The starting design was a nanobody modelled on a largely helical surface of the Retrotransposon Copia-like N-terminal domain-containing protein from Daphnia. All structures and binding effects described here were computed, and only experiments could confirm them.

Target sequence: MNSAHKDVSHIAKYDGANFSLWKLGLFVLLEQNDLIDVTTGVFTLPEQAGEEIDEDIEDGIEDWRRKDVRARGFILSTTELSQQRLLISCTTAHQMWRTLSAQHLEHAADNRLDVQARFYSY

Starting nanobody, numbered sequentially rather than by an antibody scheme: QVQLVESGGGLVQAGGSLRLSCAASGFTFSLSIFWWYRQAPGKEREWVAAISALKGTTWYADSVKGRFTISRDNAKNTVYLQMNSLKPEDTAVYYCNVLPLISSDGDDEYWGQGTQVTVSA

Predicted starting complex, target first:
Amino acid sequence: MNSAHKDVSHIAKYDGANFSLWKLGLFVLLEQNDLIDVTTGVFTLPEQAGEEIDEDIEDGIEDWRRKDVRARGFILSTTELSQQRLLISCTTAHQMWRTLSAQHLEHAADNRLDVQARFYSY
Amino acid sequence: QVQLVESGGGLVQAGGSLRLSCAASGFTFSLSIFWWYRQAPGKEREWVAAISALKGTTWYADSVKGRFTISRDNAKNTVYLQMNSLKPEDTAVYYCNVLPLISSDGDDEYWGQGTQVTVSA
């Protein structure tokens, strides 16, 4: 059994209904592994400028790819299969995070509209 | 209810400094990720700085590195953006943005109303 599996064993897997608990566990894990920047979109894939290969840009691309692969791994290993189906077309960790959070935001907005109709003004 | 209130904007000459504040309430401040964004007239909103929840790790856009510093004061529930060596291209409305890691209603991100920064030549 590899150590990456044990690293995520304490994270409740996202099943579509436990977003807040999953988000907490995921982001603690992401911060411990220095993956907040690629996952939140602060660190984006560098692009080549001009036609020459720049060694500093190549190093940045490789660093981004390494972090992105790890972040996608943590997202996938902490989500149930039913939620992983939403991520099939995603190519980056940031896209995976936004896909799941956007789905949850729409679900939470639907619940808020029901509650808001009775008691709240937004 | 989550609230973010930015303040500290104003008019300043190039080369000057301003400190923006983002006063926050309605969530667990110490377990939250914060960003500063800015939007100049007619341009898309762009990211400026970020600070992580646990380690306090900071990130900056290339255009502000070495001039801007994001920080947080958990005792005052306030995030700061210290802006030094200001340039006219820093002119924008500055927004505070938060992702609380603990949320009872499952909301993801919240935004403030913004504070105007104007840097004159």

The binder's CDR2 loop hydrogen-bonded to target E31, with its K55 also forming a salt bridge to target D34. Binder I33, L99 and L101 gathered around target F27, while W35, W47 and W59 covered the target's stretch from I36 to V42. CDR3 also reached target S20, K23, L24, R98 and R112. Each variant was compared with the parent sequence, meaning the best design up to that point.

The first substitution, A53→P in CDR2, was predicted to be helpful. Alanine had made a backbone hydrogen bond to target E31, whereas proline, which has no backbone NH, packed against that residue. Binder K55 lost its hydrogen bond to the target backbone, and binder L99 left target W97. Added packing or a stiffer loop may have outweighed these losses. The variant became the parent sequence.

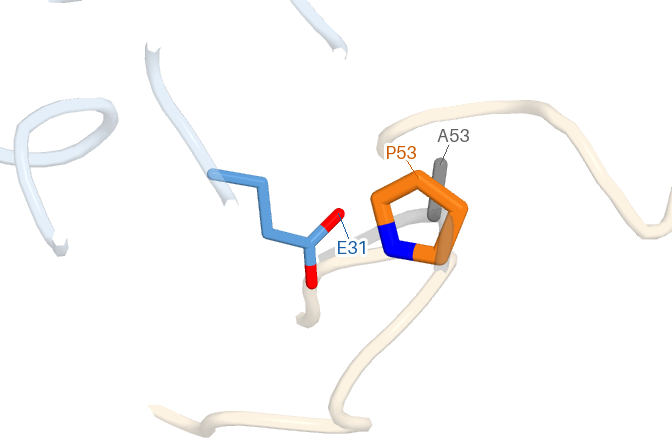
A53→P beside target E31, with the old side chain gray, the new one orange and the target blue, as in every close-up. Here and below, any dashes link polar atoms that lie close in one sampled model; the discussion ignores those that don't recur across predictions.

Pairing K55→E with D108→W was predicted to be very harmful, and no reliable binding pose emerged. The lysine had paired with target D34 and lain against E31, so glutamate probably brought repulsion to an acidic patch. Binder D108 had only grazed target F19 and K23, and the bulky tryptophan's share of the damage was unknown.

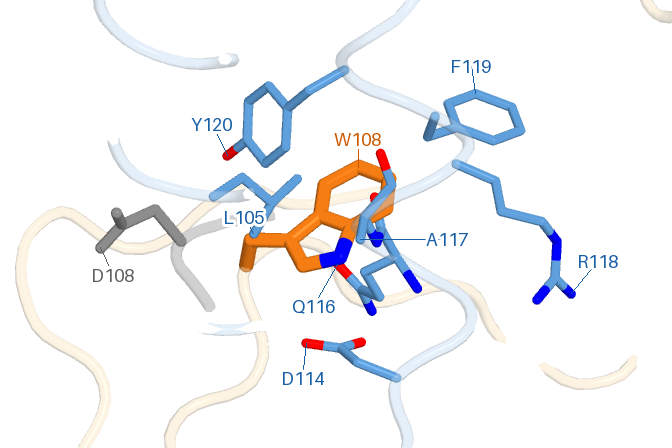
D108→W overlaid on the parent's pose, near target L105, R118 and F119.

W35→F and S104→D together were predicted to be helpful. In CDR1, tryptophan had rested on target T40, and the smaller phenylalanine met both T40 and V42, perhaps fitting more closely. Binder L99 also regained target W97. In CDR3, serine had brushed target S20, but aspartate found no stable partner. Both substitutions entered the parent sequence, with their contributions unresolved.

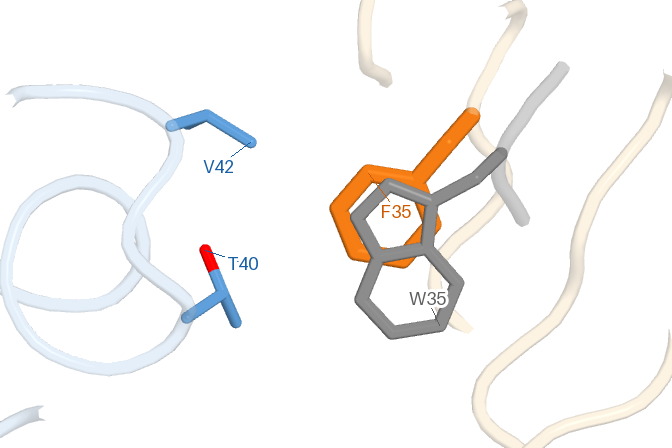
W35→F beside target T40 and V42.

D107→N was predicted to be harmless, though it brought no gain. The aspartate's original salt bridge to target R112 was already absent in the parent, where it only skimmed target L105. Asparagine lightly touched target K23 and L105, suggesting that charge mattered little at this fringe position. D107 stayed.

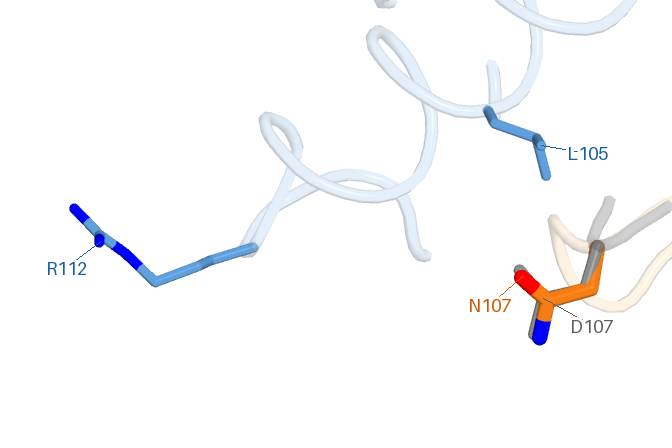
D107→N near target L105 and R112.

For L54→N, G56→R and D105→Y combined, the predicted effect was strongly harmful. Leucine had packed against target V28 and E31 and hydrogen-bonded to E31 through its backbone, while asparagine hardly reached E31. Arginine lost glycine's faint contact there. Tyrosine turned a glancing contact with target R112 into packing and added a backbone hydrogen bond to target K23. The pose shifted, and binder S103 and D104 gained hydrogen bonds, but binder K55 lost its bonds to target E31 and D34, and binder D108 its salt bridge to K23. The new CDR3 contacts apparently could not compensate for a loosened CDR2.

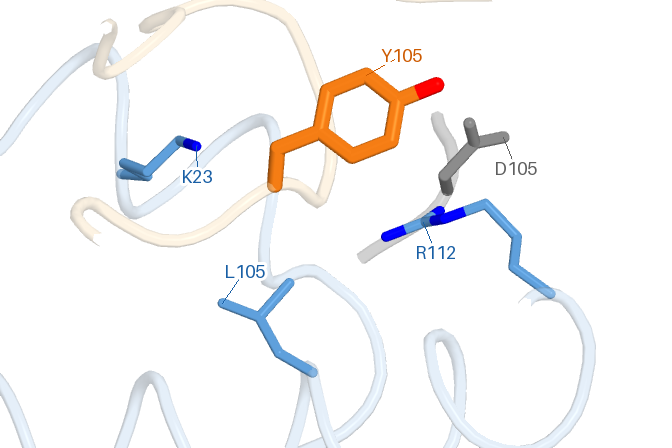
D105→Y near target K23, L105 and R112, with the parent overlaid on the variant's pose.

The variant carrying I33→L and P100→T was predicted to be severely harmful and could not be placed with confidence. Isoleucine had packed against target F27 and I36, and proline's backbone had hydrogen-bonded to target K23. Leucine branches differently and threonine lacks proline's constraining ring, so altered fit or altered loop shape could have been responsible.

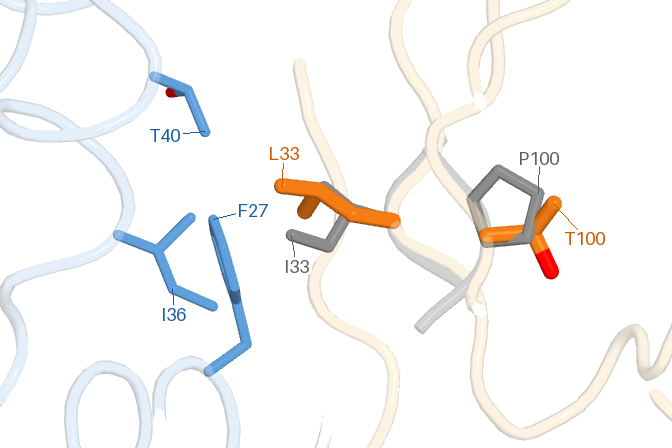
I33→L and P100→T overlaid on the parent's pose, with target F27, I36 and T40.

Next came F35→I with G56→P, predicted to be highly harmful. Isoleucine kept phenylalanine's contact with target V42 but lost T40, while proline grazed target E31 much as glycine had. Binder W47 gained a hydrogen bond to the target backbone at V42, yet binder L99 lost target F27 and W97, and the salt bridge from binder D108 to target K23 broke. The ring at position 35 may have supported nearby packing, although proline could also have strained CDR2.

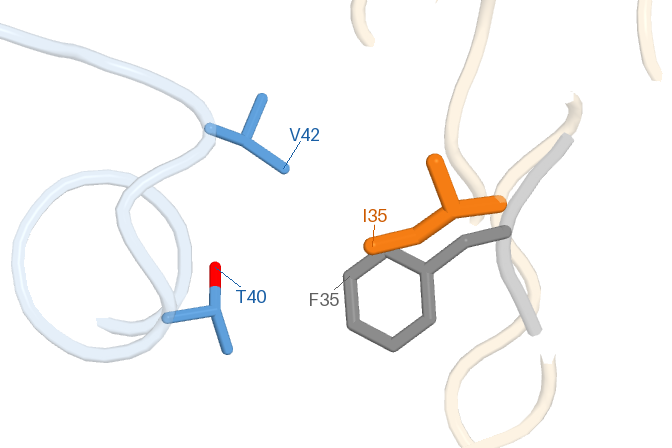
F35→I beside target T40 and V42.

Introducing K55→N, L101→E and G106→H was predicted to be very harmful, leaving no dependable pose. Asparagine removed the charge that had paired with target D34. Glutamate placed a charge where leucine had lain against hydrophobic target L24 and F27, and histidine added bulk where glycine had skimmed target H104 and L105. Any of these could have contributed.

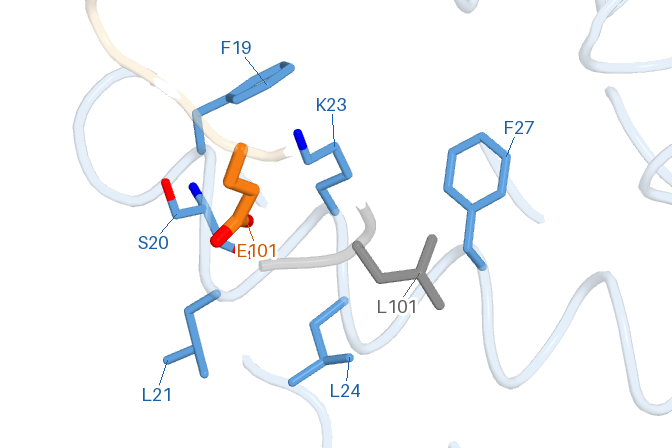
L101→E overlaid on the parent's pose, near target K23, L24 and F27.

On its own, L54→I was predicted to be harmless. Isoleucine preserved leucine's packing on target V28 and E31 and the backbone hydrogen bond to E31, so either hydrophobic shape seemed to fit. The salt bridge from binder D108 to target K23 disappeared at no evident cost. With nothing gained, the parent kept leucine.

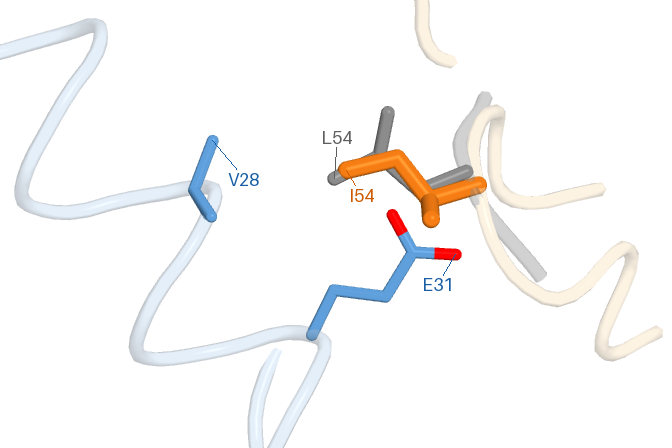
L54→I against target V28 and E31.

The combination of I33→R and S52→F was predicted to be extremely harmful, and its placement on the target was uncertain. Arginine put a long, charged side chain where isoleucine had met target F27 and I36. Phenylalanine removed the small hydroxyl-bearing side chain at a position that had hydrogen-bonded to target E31. Burial of charge and crowding were both plausible causes.

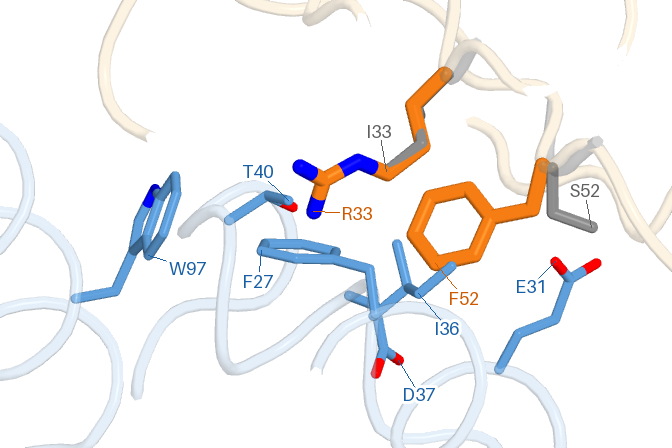
I33→R and S52→F overlaid on the parent's pose, with target F27, E31 and I36.

P100→G alone was predicted to be severely harmful, again without a trustworthy pose. Glycine could in principle have made proline's backbone hydrogen bond to target K23, so the likelier loss was the ring's hold on the shape of CDR3. Losing that ring might also have been enough to explain the earlier variant containing P100→T.

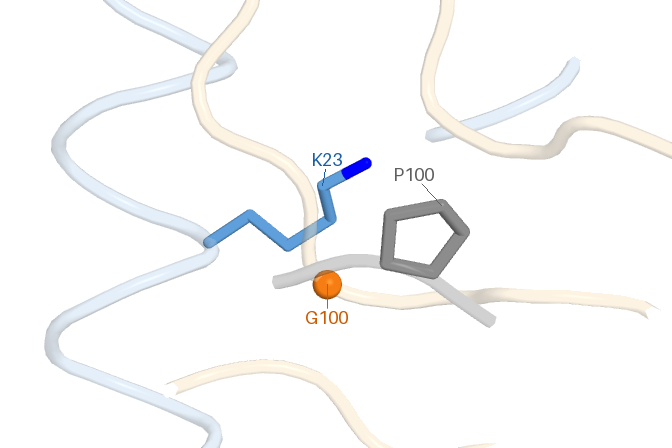
P100→G beside target K23.

Made together, P53→F, L99→W and I102→V were predicted to be helpful. Proline had packed only on target E31, whereas phenylalanine also reached F27 and V28 and restored a backbone hydrogen bond to E31. Tryptophan kept leucine's contacts with target F27 and W97 and extended to T40 and R98. Valine, like isoleucine, rested on target L24. Binder D108 switched its salt bridge from target K23 to R98 and packed against target L105. Broader aromatic coverage around F27 was a plausible explanation, though no substitution was tested alone. All three joined the parent sequence.

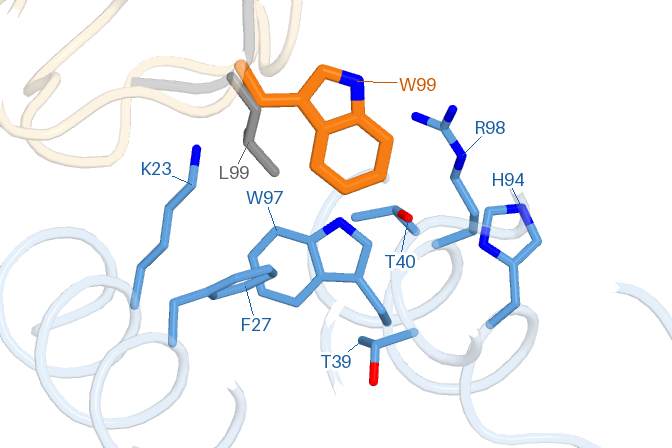
L99→W among target F27, T40, W97 and R98.

A strongly harmful effect was predicted for L101→Y, D105→N and D108→E in combination. Tyrosine lay against target S20 and L24, giving up leucine's contacts with K23 and F27. Asparagine retained aspartate's backbone hydrogen bond to target R112. The longer glutamate still hydrogen-bonded to target S101 but lost the salt bridge to R98 and the packing on L105, and binder W99 also left R98. Keeping the charge at position 108 had not preserved its contacts, though the larger tyrosine may have disturbed the loop too.

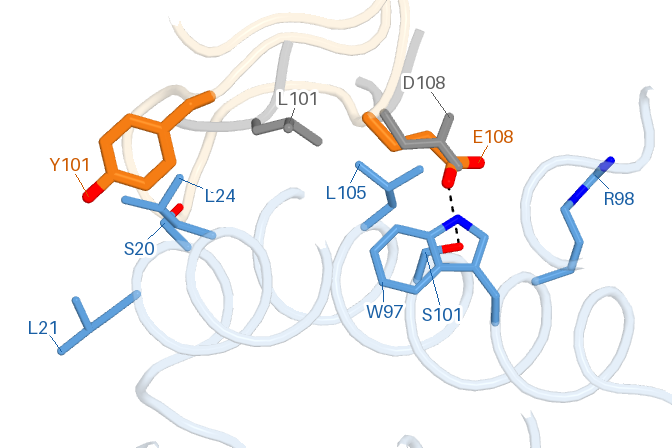
D108→E and L101→Y with target S20, L24, R98, S101 and L105.

S103→T was predicted to be harmless, leaving binding about level. Both residues hydrogen-bonded to target S20 through the backbone, which probably made the extra methyl group unimportant. Binder D105 lost its hydrogen bond to target R112 without an apparent penalty. Serine was retained.

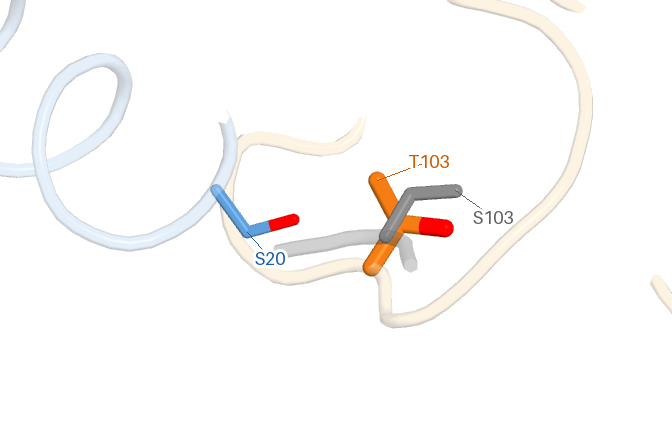
S103→T beside target S20.

Restoring the original residue with F35→W was predicted to be harmful. Both rings packed on target T40 and V42, so the direct contacts did not explain the decline. Binder W59 and L101 gained packing on target V42 and L24, respectively, but binder W99 and D108 lost target R98, and binder D105 lost R112. The larger ring may have nudged CDR3 out of place. This single substitution supported phenylalanine at position 35, at least alongside W99, and the parent was kept.

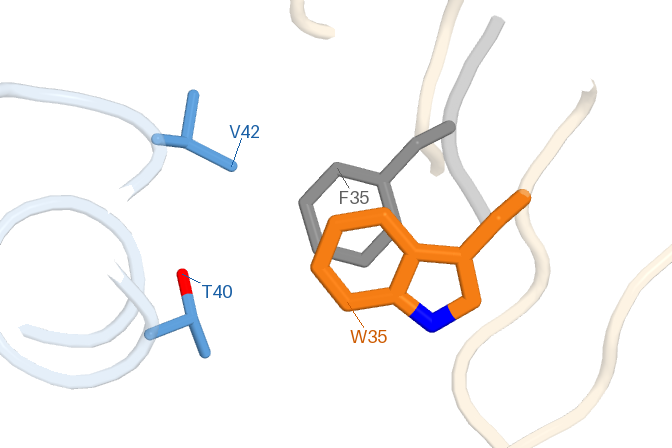
F35→W beside target T40 and V42.

The best design overall carried W35→F, A53→F, L99→W, I102→V and S104→D. It was predicted to bind far better than the starting design, with a confidently modelled interface.

Final sequence: QVQLVESGGGLVQAGGSLRLSCAASGFTFSLSIFFWYRQAPGKEREWVAAISFLKGTTWYADSVKGRFTISRDNAKNTVYLQMNSLKPEDTAVYYCNVWPLVSDDGDDEYWGQGTQVTVSA

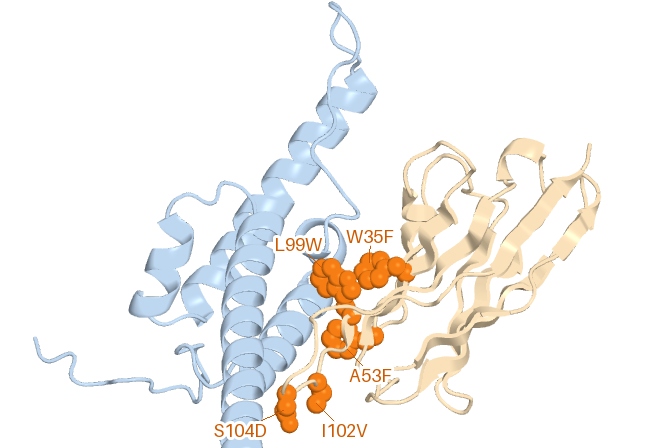
The final complex, with the target pale blue, the binder pale orange and the side chains that differ from the start shown as orange spheres.

Taken together, the predictions favored hydrophobic coverage of target F27 and its neighbours by binder I33, F53, W99 and L101, with V102 on target L24. Position 35 suited phenylalanine, which lay over target T40 and V42 beside binder W47, while binder W59 covered target I36 and D37. Target E31 and D34 were best met by a CDR2 with small, polar S52, leucine or isoleucine at 54 and positively charged K55. In CDR3, the predictions favored rigid P100 at target K23 and acidic D108 and E109 at target R98, while positions 103 and 107 tolerated conservative substitutions without benefit.

The clearest changes to avoid were removing P100 and enlarging F35 to tryptophan. Less certainly, because they were tested only in combinations, the predictions also disfavored charges at binder positions 33 and 101, a polar residue at 54, bulk at 52 and loss of the positive charge at 55.